# Minibinder swaps against the Stenotrophomonas RNA polymerase sigma factor nccH

Target sequence: MPPVSSPFAELLERHRGILAKVAGSYARQREDREDLMQEIAAQLWRAWPSYDPARPFSTWMYRIALNVAISQLRGRMRAPALAETTEGALDALADPAPHDPERSQQLERLYRFIHALPPLERALMLLYLEERPQREIAEVLGLSETNVATKIGRLKARLRNEL

Starting binder: MKLFELLYGYYSLDGDESPEQRELNLKVLDERIEEAKKSGDKELENALKGLSKSYREVSKDYVFSPEELEEIIEDLERLVRVIKDIL

The predicted pose of the binder on its target:
């Protein structure tokens, strides 16, 4: 448990939105999101002694958070645990917006697009939507900047056709 | 709900703000919708209307602090801006 007013606690609180965004992108059920956020926080705490203060906290935090989320999602895809993870999808089928489908449309289509991406491309899309520089995306994901630029171009073209 | 989950990964750990704060939050959203309408930003206007609709459902259980609401609105504005640049 970190001490009150520690630098870690202050930085974590300032950047808590990263936890929420990563958890929301990788876990569909509320309890799974809460569990993922707790696991990410625990891994951040374990890695805190190795944090380099010359580097941005958000970059370091994204790297750990996305690594945890991707590993957890890939573990589910391999494990026999299954039915529970599709509950939200079945509810989505029963819940088309009867009001203004065209007005709520673009963001819902974006949501579906992102959740259909493989885990690494999903992380890239998340960082892109956060307006992170391509150099930072490359650092977080362990890819070359050239590879990131190519993948972003492909994702933008696909989004234009989906949105 | 899905919109909040995507855009913000919404979950207020403090989710016990007063019913009065819920009403203030809805007024802030209405004001931001009107600002987007006056500026002619249809994409932002529609996104904020969707956020307001989703927030009415979420706020039955969880009421944002003023700081959380502002963060979510800023993130939505950023998302809309990035999408416009793609299209």
């Amino acid at each position: 448990m970190p001490p009150v007013s520690s630098p870690f606690a202050e930085l974590l609180e300032r950047h808590r939105g990263i936890l929420a965004k990563v958890a929301g992108s990788y876990a569909r059920q509320r309890e799974d999101r809460e569990d993922l956020m707790q696991e990410i926080a625990a891994q951040l705490w374990r890695a805190w002694p190795s944090y380099d203060p010359a580097r941005p906290f958000s970059t370091w935090m994204y790297r750990i958070a996305l690594n945890v989320a991707i590993s957890q999602l890939r573990g589910r895809m391999r494990a026999p645990a299954l039915a529970e993870t599709t509950e939200g999808a079945l509810d989505a089928l029963a819940d088309p917006a009867p009001h203004d489908p065209e007005r709520s449309q673009q963001l819902e289509r974006l949501y579906r697009f992102i959740h259909a991406l493989p885990p690494l491309e999903r992380a890239l899309m998340l960082l892109y939507l956060e307006e992170r520089p391509q150099r930072e995306i490359a650092e977080v994901l362990g890819l070359s900047e050239t590879n990131v630029a190519t993948k972003i171009g492909r994702l933008k073209a696909r989004l234009r056709n989906e949105l | 709900m899905k919109l909040f989950e995507l855009l913000y990964g919404y979950y207020s750990l403090d989710g016990d703000e007063s019913p009065e704060q819920r009403e203030l939050n809805l007024k802030v959203l209405d004001e931001r919708i009107e600002e987007a309408k006056k500026s002619g930003d249809k994409e932002l206007e529609n996104a904020l209307k969707g956020l307001s609709k989703s927030y009415r459902e979420v706020s039955k259980d969880y009421v944002f602090s003023p700081e959380e609401l502002e963060e979510i609105i800023e993130d939505l504005e950023r998302l809309v801006r990035v999408i416009k640049d793609i299209l």

All structures and binding outcomes here were computed predictions, and none was measured in an assay.

## p.Glu68Trp, p.Arg81Asn and p.Ile83Tyr

Incorporating p.Glu68Trp, p.Arg81Asn and p.Ile83Tyr into the starting binder reduced predicted affinity, so the start remained the current lead. In binder helix 4, Glu68 had grazed target Arg16, Arg81 had formed a salt bridge with target Glu131, and Ile83 had rested against target Leu110. The candidate could not be placed reliably. Lost charge pairing or added bulk may have been responsible, but no swap was isolated.

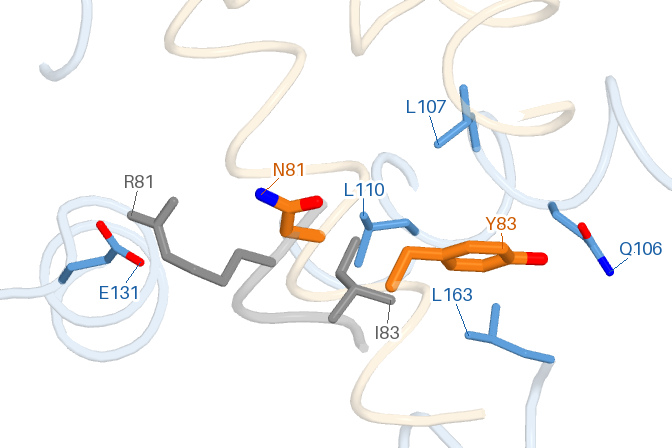
p.Ile83Tyr and p.Arg81Asn with target Leu110 and Glu131, showing old side chains in gray, new ones in orange and target residues in blue. The close-ups each come from a single predicted structure, whose polar contacts are dashed; the text counts only contacts that most of the models share.

## p.Lys2Tyr and p.Ile86Val

Evaluated next were p.Lys2Tyr and p.Ile86Val. This candidate was predicted to bind about as strongly as the current lead and was not kept. Binder Tyr2 removed a positive charge near target Arg28 but only brushed target Pro96. In helix 4, the smaller Val86 retained target Tyr128, Lys156 and Leu159, adding contact and a backbone hydrogen bond with Arg160. Binder Glu5 lost its packing against target Arg33, so gains and losses may have cancelled.

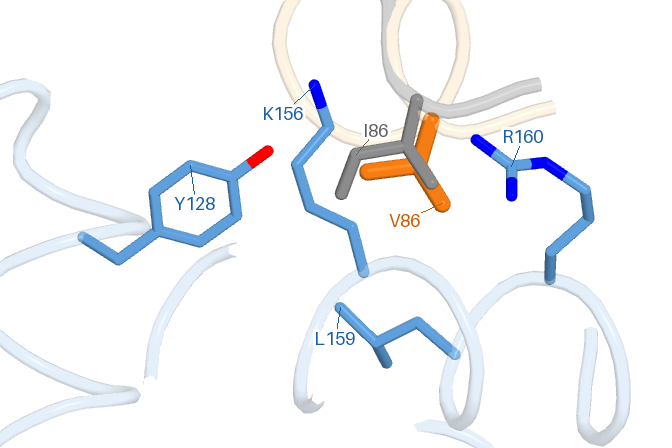
p.Ile86Val with target Tyr128, Lys156, Leu159 and Arg160.

## p.Leu3Asn and p.Lys53Thr

Together, p.Leu3Asn and p.Lys53Thr produced modelled binding comparable to the current lead's, and neither was retained. Binder loop residue 3 traded nonpolar contact with target Leu107 for a hydrogen bond to Glu108, while Thr53 in helix 3 gained one to target Arg103. The binder moved, pairing its Lys2 with target Asp95 but drawing its Leu79 off target Leu107. The polar gains apparently only offset the lost packing.

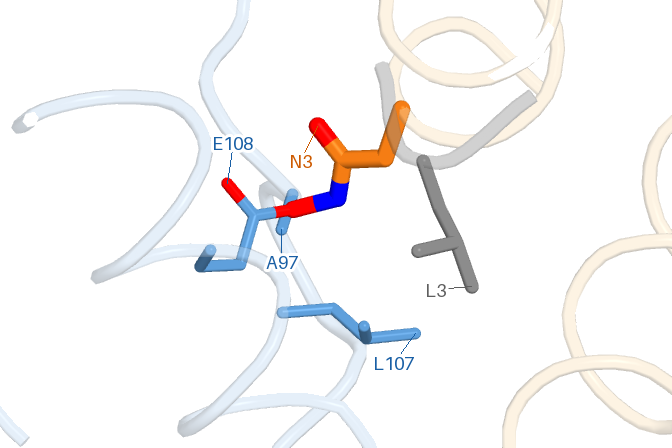
p.Leu3Asn with target Ala97, Leu107 and Glu108.

## p.Tyr11Trp and p.Ala47Glu

The p.Tyr11Trp and p.Ala47Glu candidate was expected to bind on par with the current lead, which stayed. In binder helix 1, the larger ring left target Met37 for Arg16 and Ala20. Glu47 in helix 3 leaned on target Leu107, which alanine had hardly reached. As the binder repositioned, its Leu79 lost target Leu107 and Leu110, suggesting that contact was merely redistributed.

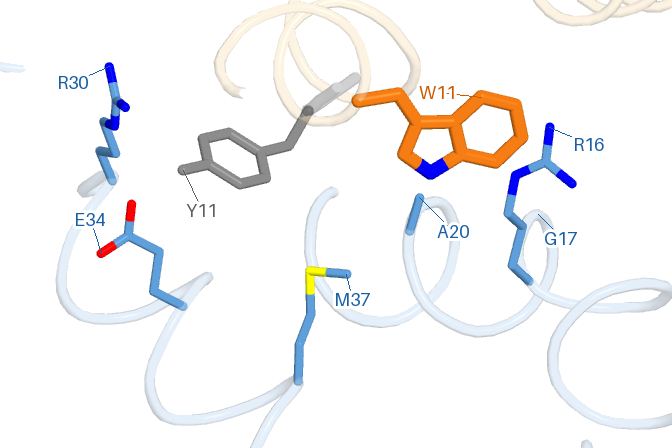
p.Tyr11Trp with target Arg16, Ala20 and Met37.

## p.Lys53Met

Incorporating p.Lys53Met left predicted affinity essentially unaltered, and the swap was dropped. Binder Lys53 had no lasting partner, and the uncharged methionine only skimmed target Asp100. Binder Asp75 settled against target Lys21, but position 53 itself seemed peripheral.

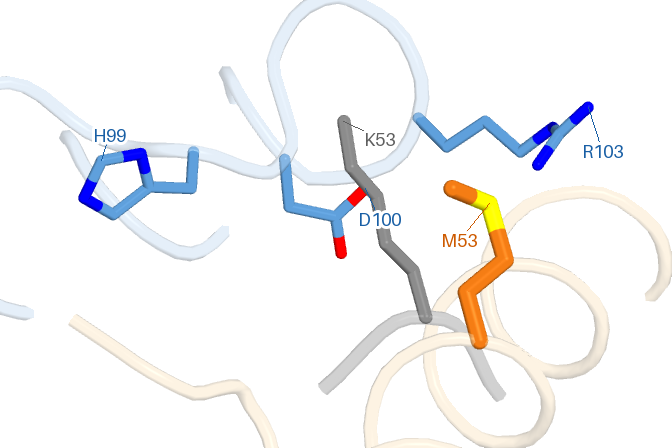
p.Lys53Met with target His99, Asp100 and Arg103.

## p.Leu3Pro

When p.Leu3Pro was evaluated, the candidate bound about as strongly as the current lead in the prediction and was set aside. Proline gave up the binder loop's contact with target Leu107, and the binder's placement changed. That contact therefore looked dispensable.

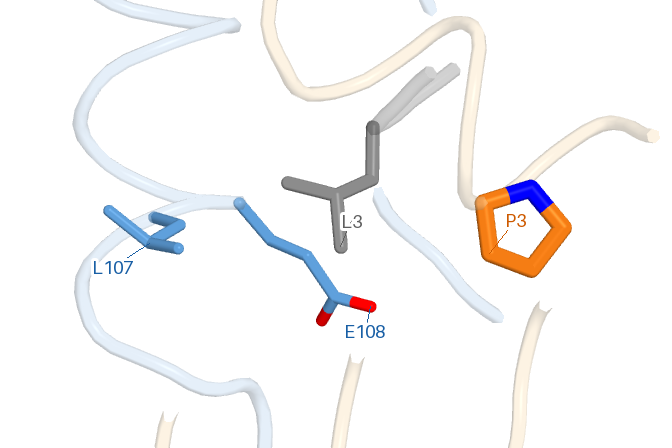
p.Leu3Pro with target Leu107 and Glu108.

## p.Lys53Glu, p.Ile73Ala and p.Val82Ile

Compared with the current lead, p.Lys53Glu, p.Ile73Ala and p.Val82Ile produced roughly equivalent predicted binding and were not adopted. Binder Glu53 hardly reached target Asp100, and position 73 in helix 4 stayed clear of the target. Ile82, one carbon larger than valine, met the same target residues, Tyr128, Leu129 and Glu131. Binder Arg78 gained a hydrogen bond to the target's Leu129 backbone without evident benefit.

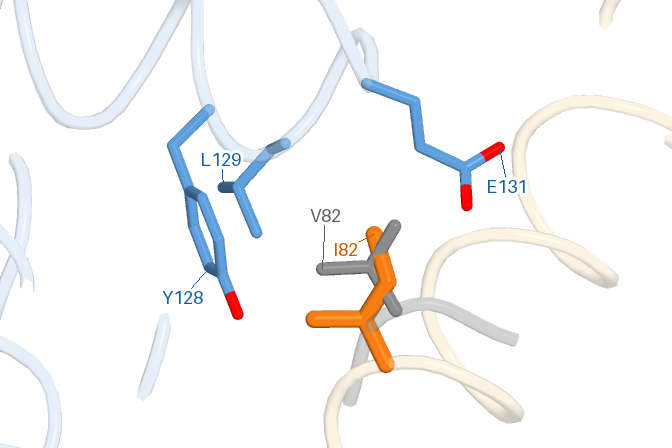
p.Val82Ile with target Tyr128, Leu129 and Glu131.

## p.Leu3Glu, p.Leu6Met and p.Gly9Leu

The candidate carrying p.Leu3Glu, p.Leu6Met and p.Gly9Leu was expected to show weaker binding than the current lead and was discarded. Binder Leu3 and Leu6 had contacted target Leu107 and Tyr111 respectively, while Gly9 in helix 1 lay just within reach of target Ala20, Lys21 and Gly24. The binder moved, and none of the replacements held a partner. Leucine may have been too bulky for the space glycine had occupied, although that swap was not tested alone.

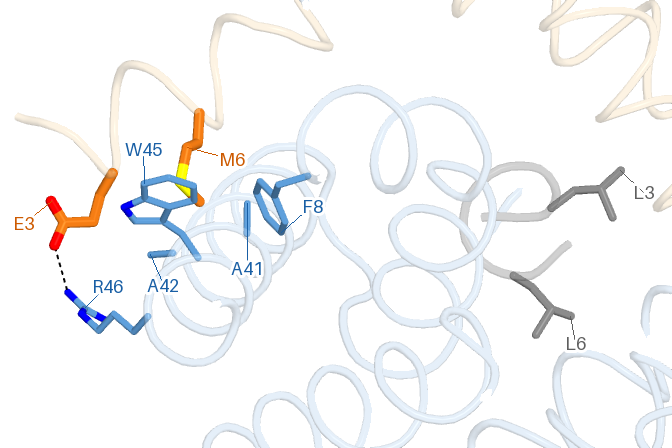
p.Leu6Met and p.Leu3Glu, with the old binder laid onto the new pose, and target Phe8, Ala41, Ala42, Trp45 and Arg46.

## p.Leu3Glu

Incorporating p.Leu3Glu alone made little difference to predicted affinity, and the current lead stood. Binder Glu3 still lay against target Leu107, despite bringing a like charge near Glu108. The previous candidate's decline thus probably involved the swaps at positions 6 or 9, alone or in combination.

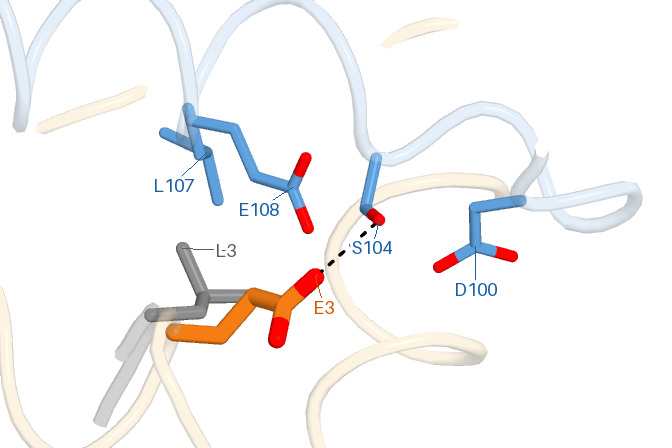
p.Leu3Glu with target Leu107 and Glu108.

## p.Glu5Arg, p.Arg81Phe and p.Ile86Leu

Evaluation of p.Glu5Arg, p.Arg81Phe and p.Ile86Leu gave a candidate predicted to bind far more weakly than the current lead, and it was rejected. No dependable placement emerged. The swaps reversed the charge that had paired with target Arg33, removed the partner of target Glu131, and reshaped the side chain beside target Tyr128, Lys156 and Leu159. Repulsion between binder Arg5 and target Arg33 was plausible, but the effects could not be separated.

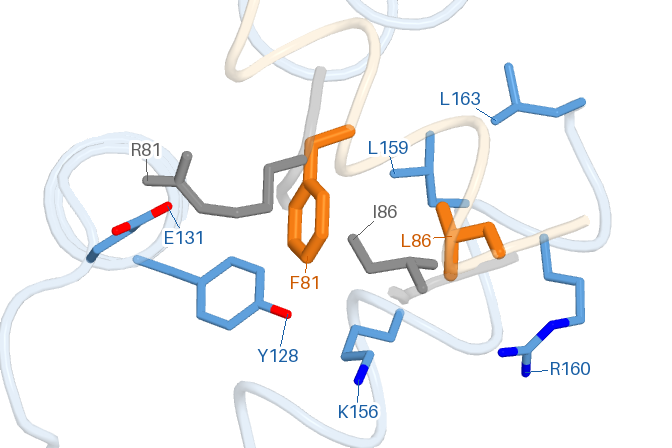
p.Ile86Leu and p.Arg81Phe with target Tyr128, Glu131, Lys156 and Leu159.

## p.Leu3Phe

In the binder, p.Leu3Phe produced computed binding similar to the current lead's and was not kept. The ring met target Leu107 as leucine had, without finding another partner. This loop position appeared indifferent to quite varied chemistry.

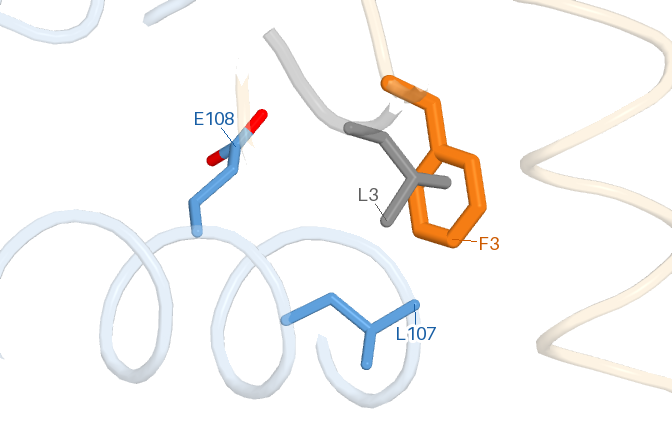
p.Leu3Phe with target Leu107 and Glu108.

## p.Lys53Asn, p.Arg81Tyr and p.Val82Phe

The p.Lys53Asn, p.Arg81Tyr and p.Val82Phe candidate was expected to match the current lead, which it did not replace. Binder Asn53 and Tyr81 had no stable partners. Phe82 left target Glu131, kept Tyr128 and Leu129, and reached the hydrophobic Leu110, Met125 and Leu159. In the altered placement, binder Glu71 paired with target Lys21, while binder Glu5 lost target Arg33. The salt bridge from Arg81 was evidently not indispensable, though the broader packing may have compensated.

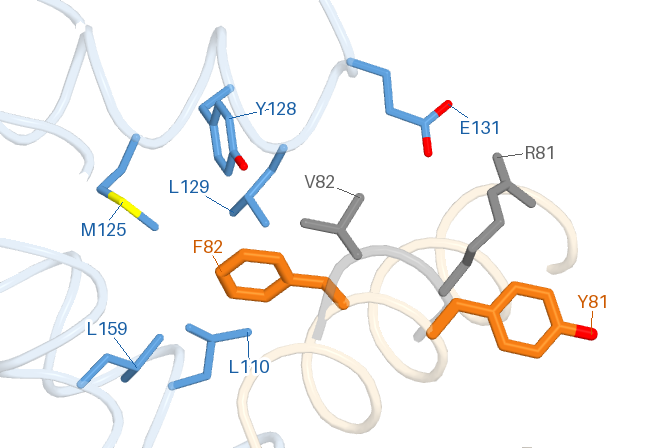
p.Val82Phe and p.Arg81Tyr with target Leu110, Met125, Tyr128, Leu129, Glu131 and Leu159.

## p.Glu5Asp

Incorporating p.Glu5Asp did not appreciably alter predicted affinity, and it was not retained. The shorter acid in binder helix 1 lost the salt bridge to target Arg33, only grazing that residue and Tyr111. The bridge apparently contributed little in this arrangement.

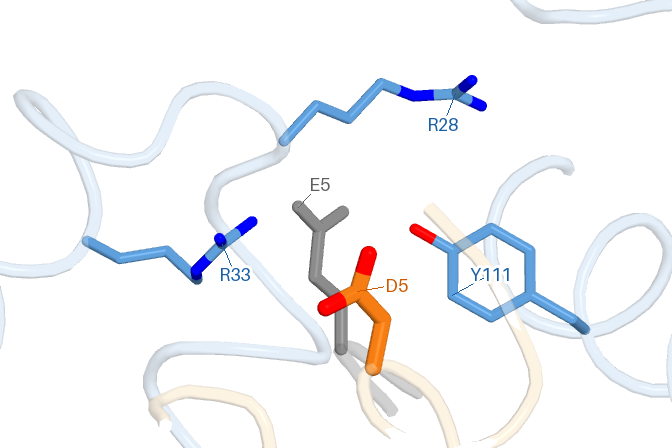
p.Glu5Asp with target Arg28, Arg33 and Tyr111.

## p.Glu68Asp and p.Ile83Val

With p.Glu68Asp and p.Ile83Val evaluated together, modelled binding was about as strong as that of the current lead, still the starting binder. Binder Asp68 formed a salt bridge with target Arg16, whereas the smaller Val83 kept only faint contact with target Gln106, Leu110 and Leu163. The binder also moved, separating its Glu5 from target Arg33. The new charge pair may have balanced these losses.

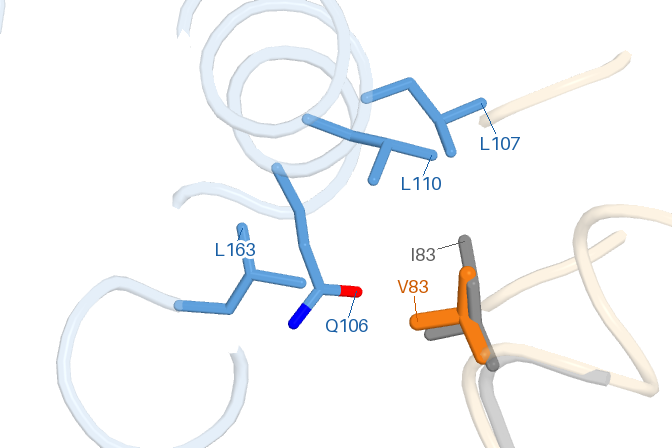
p.Ile83Val with target Gln106, Leu107, Leu110 and Leu163.

## p.Leu79Tyr

Compared with the current lead, p.Leu79Tyr produced tighter predicted binding, and this candidate took its place. In binder helix 4, Leu79 had sat among target Leu107, Leu110 and Leu129. Tyrosine kept Leu129 and lay against target Glu130, making a hydrogen bond to it. A ring tipped with a hydroxyl plausibly suited this boundary between nonpolar and acidic surface.

The binder also resettled. Its Asn46 reached target Arg103, its Ile83 met target Leu129, and its Arg78 hydrogen-bonded to that leucine's backbone, although its Glu5 eased off target Arg33. The gain belonged to this single swap but may have come partly through that movement.

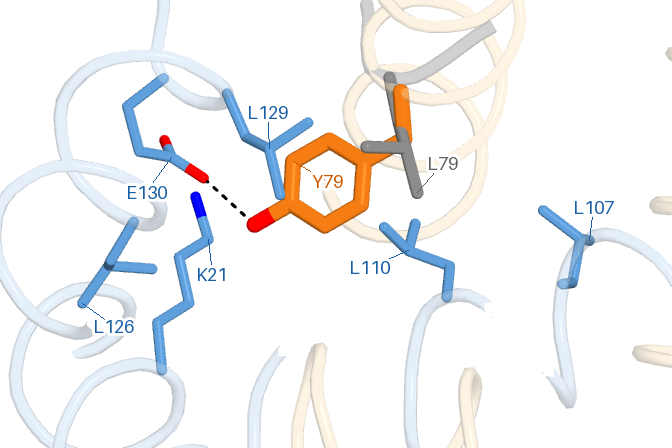
p.Leu79Tyr with target Leu107, Leu110, Leu129 and Glu130.

## p.Glu5Phe, p.Glu68Asp and p.Leu76Tyr

The candidate adding p.Glu5Phe, p.Glu68Asp and p.Leu76Tyr was expected to bind more strongly than the current lead, and all three were carried forward alongside Tyr79. Binder Glu5 had by then been marginal, and Phe5 found no consistent partner. Asp68 preserved a salt bridge to target Arg16 that Glu68 had made in the current lead. Tyr76 in helix 4 pressed against target Leu107, which leucine had only brushed.

Elsewhere, binder Tyr10 and Ile83 gained target Glu34 and Leu159 respectively, while binder Lys2 left target Tyr111. Covering Leu107, vacated by position 79, was a plausible benefit, but no swap was isolated.

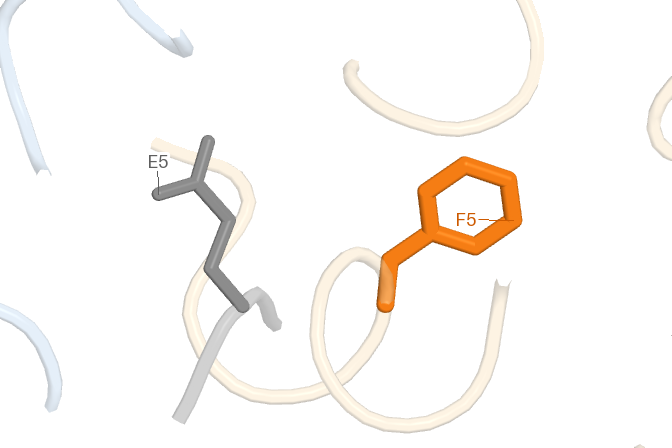
p.Glu5Phe, with the old binder laid onto the new pose and no target residue close enough to be drawn.

## p.Tyr8Glu and p.Val82Ile

Incorporating p.Tyr8Glu and p.Val82Ile boosted predicted affinity over the current lead, and both were kept. In binder helix 1, Tyr8 had touched target Ala20 and hydrogen-bonded to Lys21. Glu8 instead formed a salt bridge with target Arg33, supplying the opposite charge once provided by position 5. Binder Ile82 retained target Tyr128, Leu129 and Glu131.

The binder repositioned, bringing its Phe5 onto target Tyr111 and its Leu6 onto target Ile114. Its Tyr10 left target Arg30, Glu34 and Met37 for Gly17. Ile82 had appeared earlier without a gain, which hinted at Glu8, but the accompanying swaps differed and the credit remained uncertain.

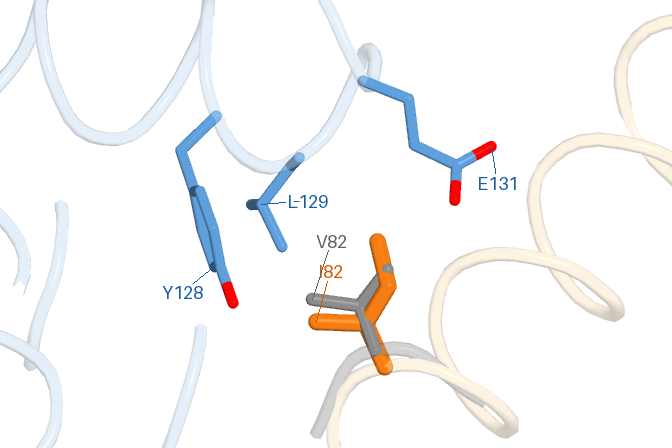
p.Val82Ile with target Tyr128, Leu129 and Glu131.

## The resulting design and the target's preferences

The best design combined p.Glu5Phe, p.Tyr8Glu, p.Glu68Asp, p.Leu76Tyr, p.Leu79Tyr and p.Val82Ile. It was predicted to bind far better than the start, with a confidently modelled interface.

Final binder: MKLFFLLEGYYSLDGDESPEQRELNLKVLDERIEEAKKSGDKELENALKGLSKSYREVSKDYVFSPEDLEEIIEDYERYVRIIKDIL

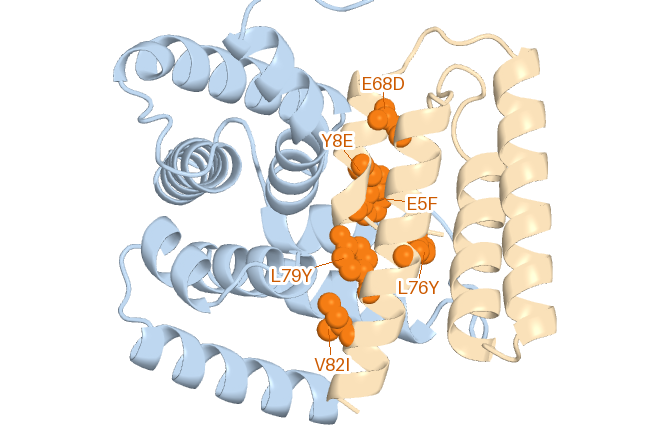
The whole final complex, with the target in pale blue, the binder in pale orange and side chains that differ from the start as orange spheres.

The predictions favored an interface carried by binder helices 1 and 4. The clearest preference was tyrosine at 79, combining packing against target Leu129 with a hydrogen bond to Glu130. Around it, the favored design covered target Leu107 with Tyr76 and set hydrophobic side chains at 82, 83, 86 and 87 against the surface that included target Leu110, Tyr128, Leu129, Arg160 and Leu163. In helix 1, binder Phe5, Leu6 and Leu13 covered target Tyr111, Ile114 and Met37 respectively.

Complementary charges accompanied this packing. Acids at binder positions 8, 68 and 75 met target Arg33, Arg16 and Lys21, while arginines at 78 and 81 met target Glu130 and Glu131. Swaps at binder positions 3 and 53 offered no predicted gain.

The predictions disfavored the combinations that put leucine at 9 with methionine at 6, bulky aromatics at 68 and 83, or a positive charge at 5 near target Arg33. The latter two also removed Arg81, and all involved several swaps, so they argued for avoiding those combinations without ruling out any single residue.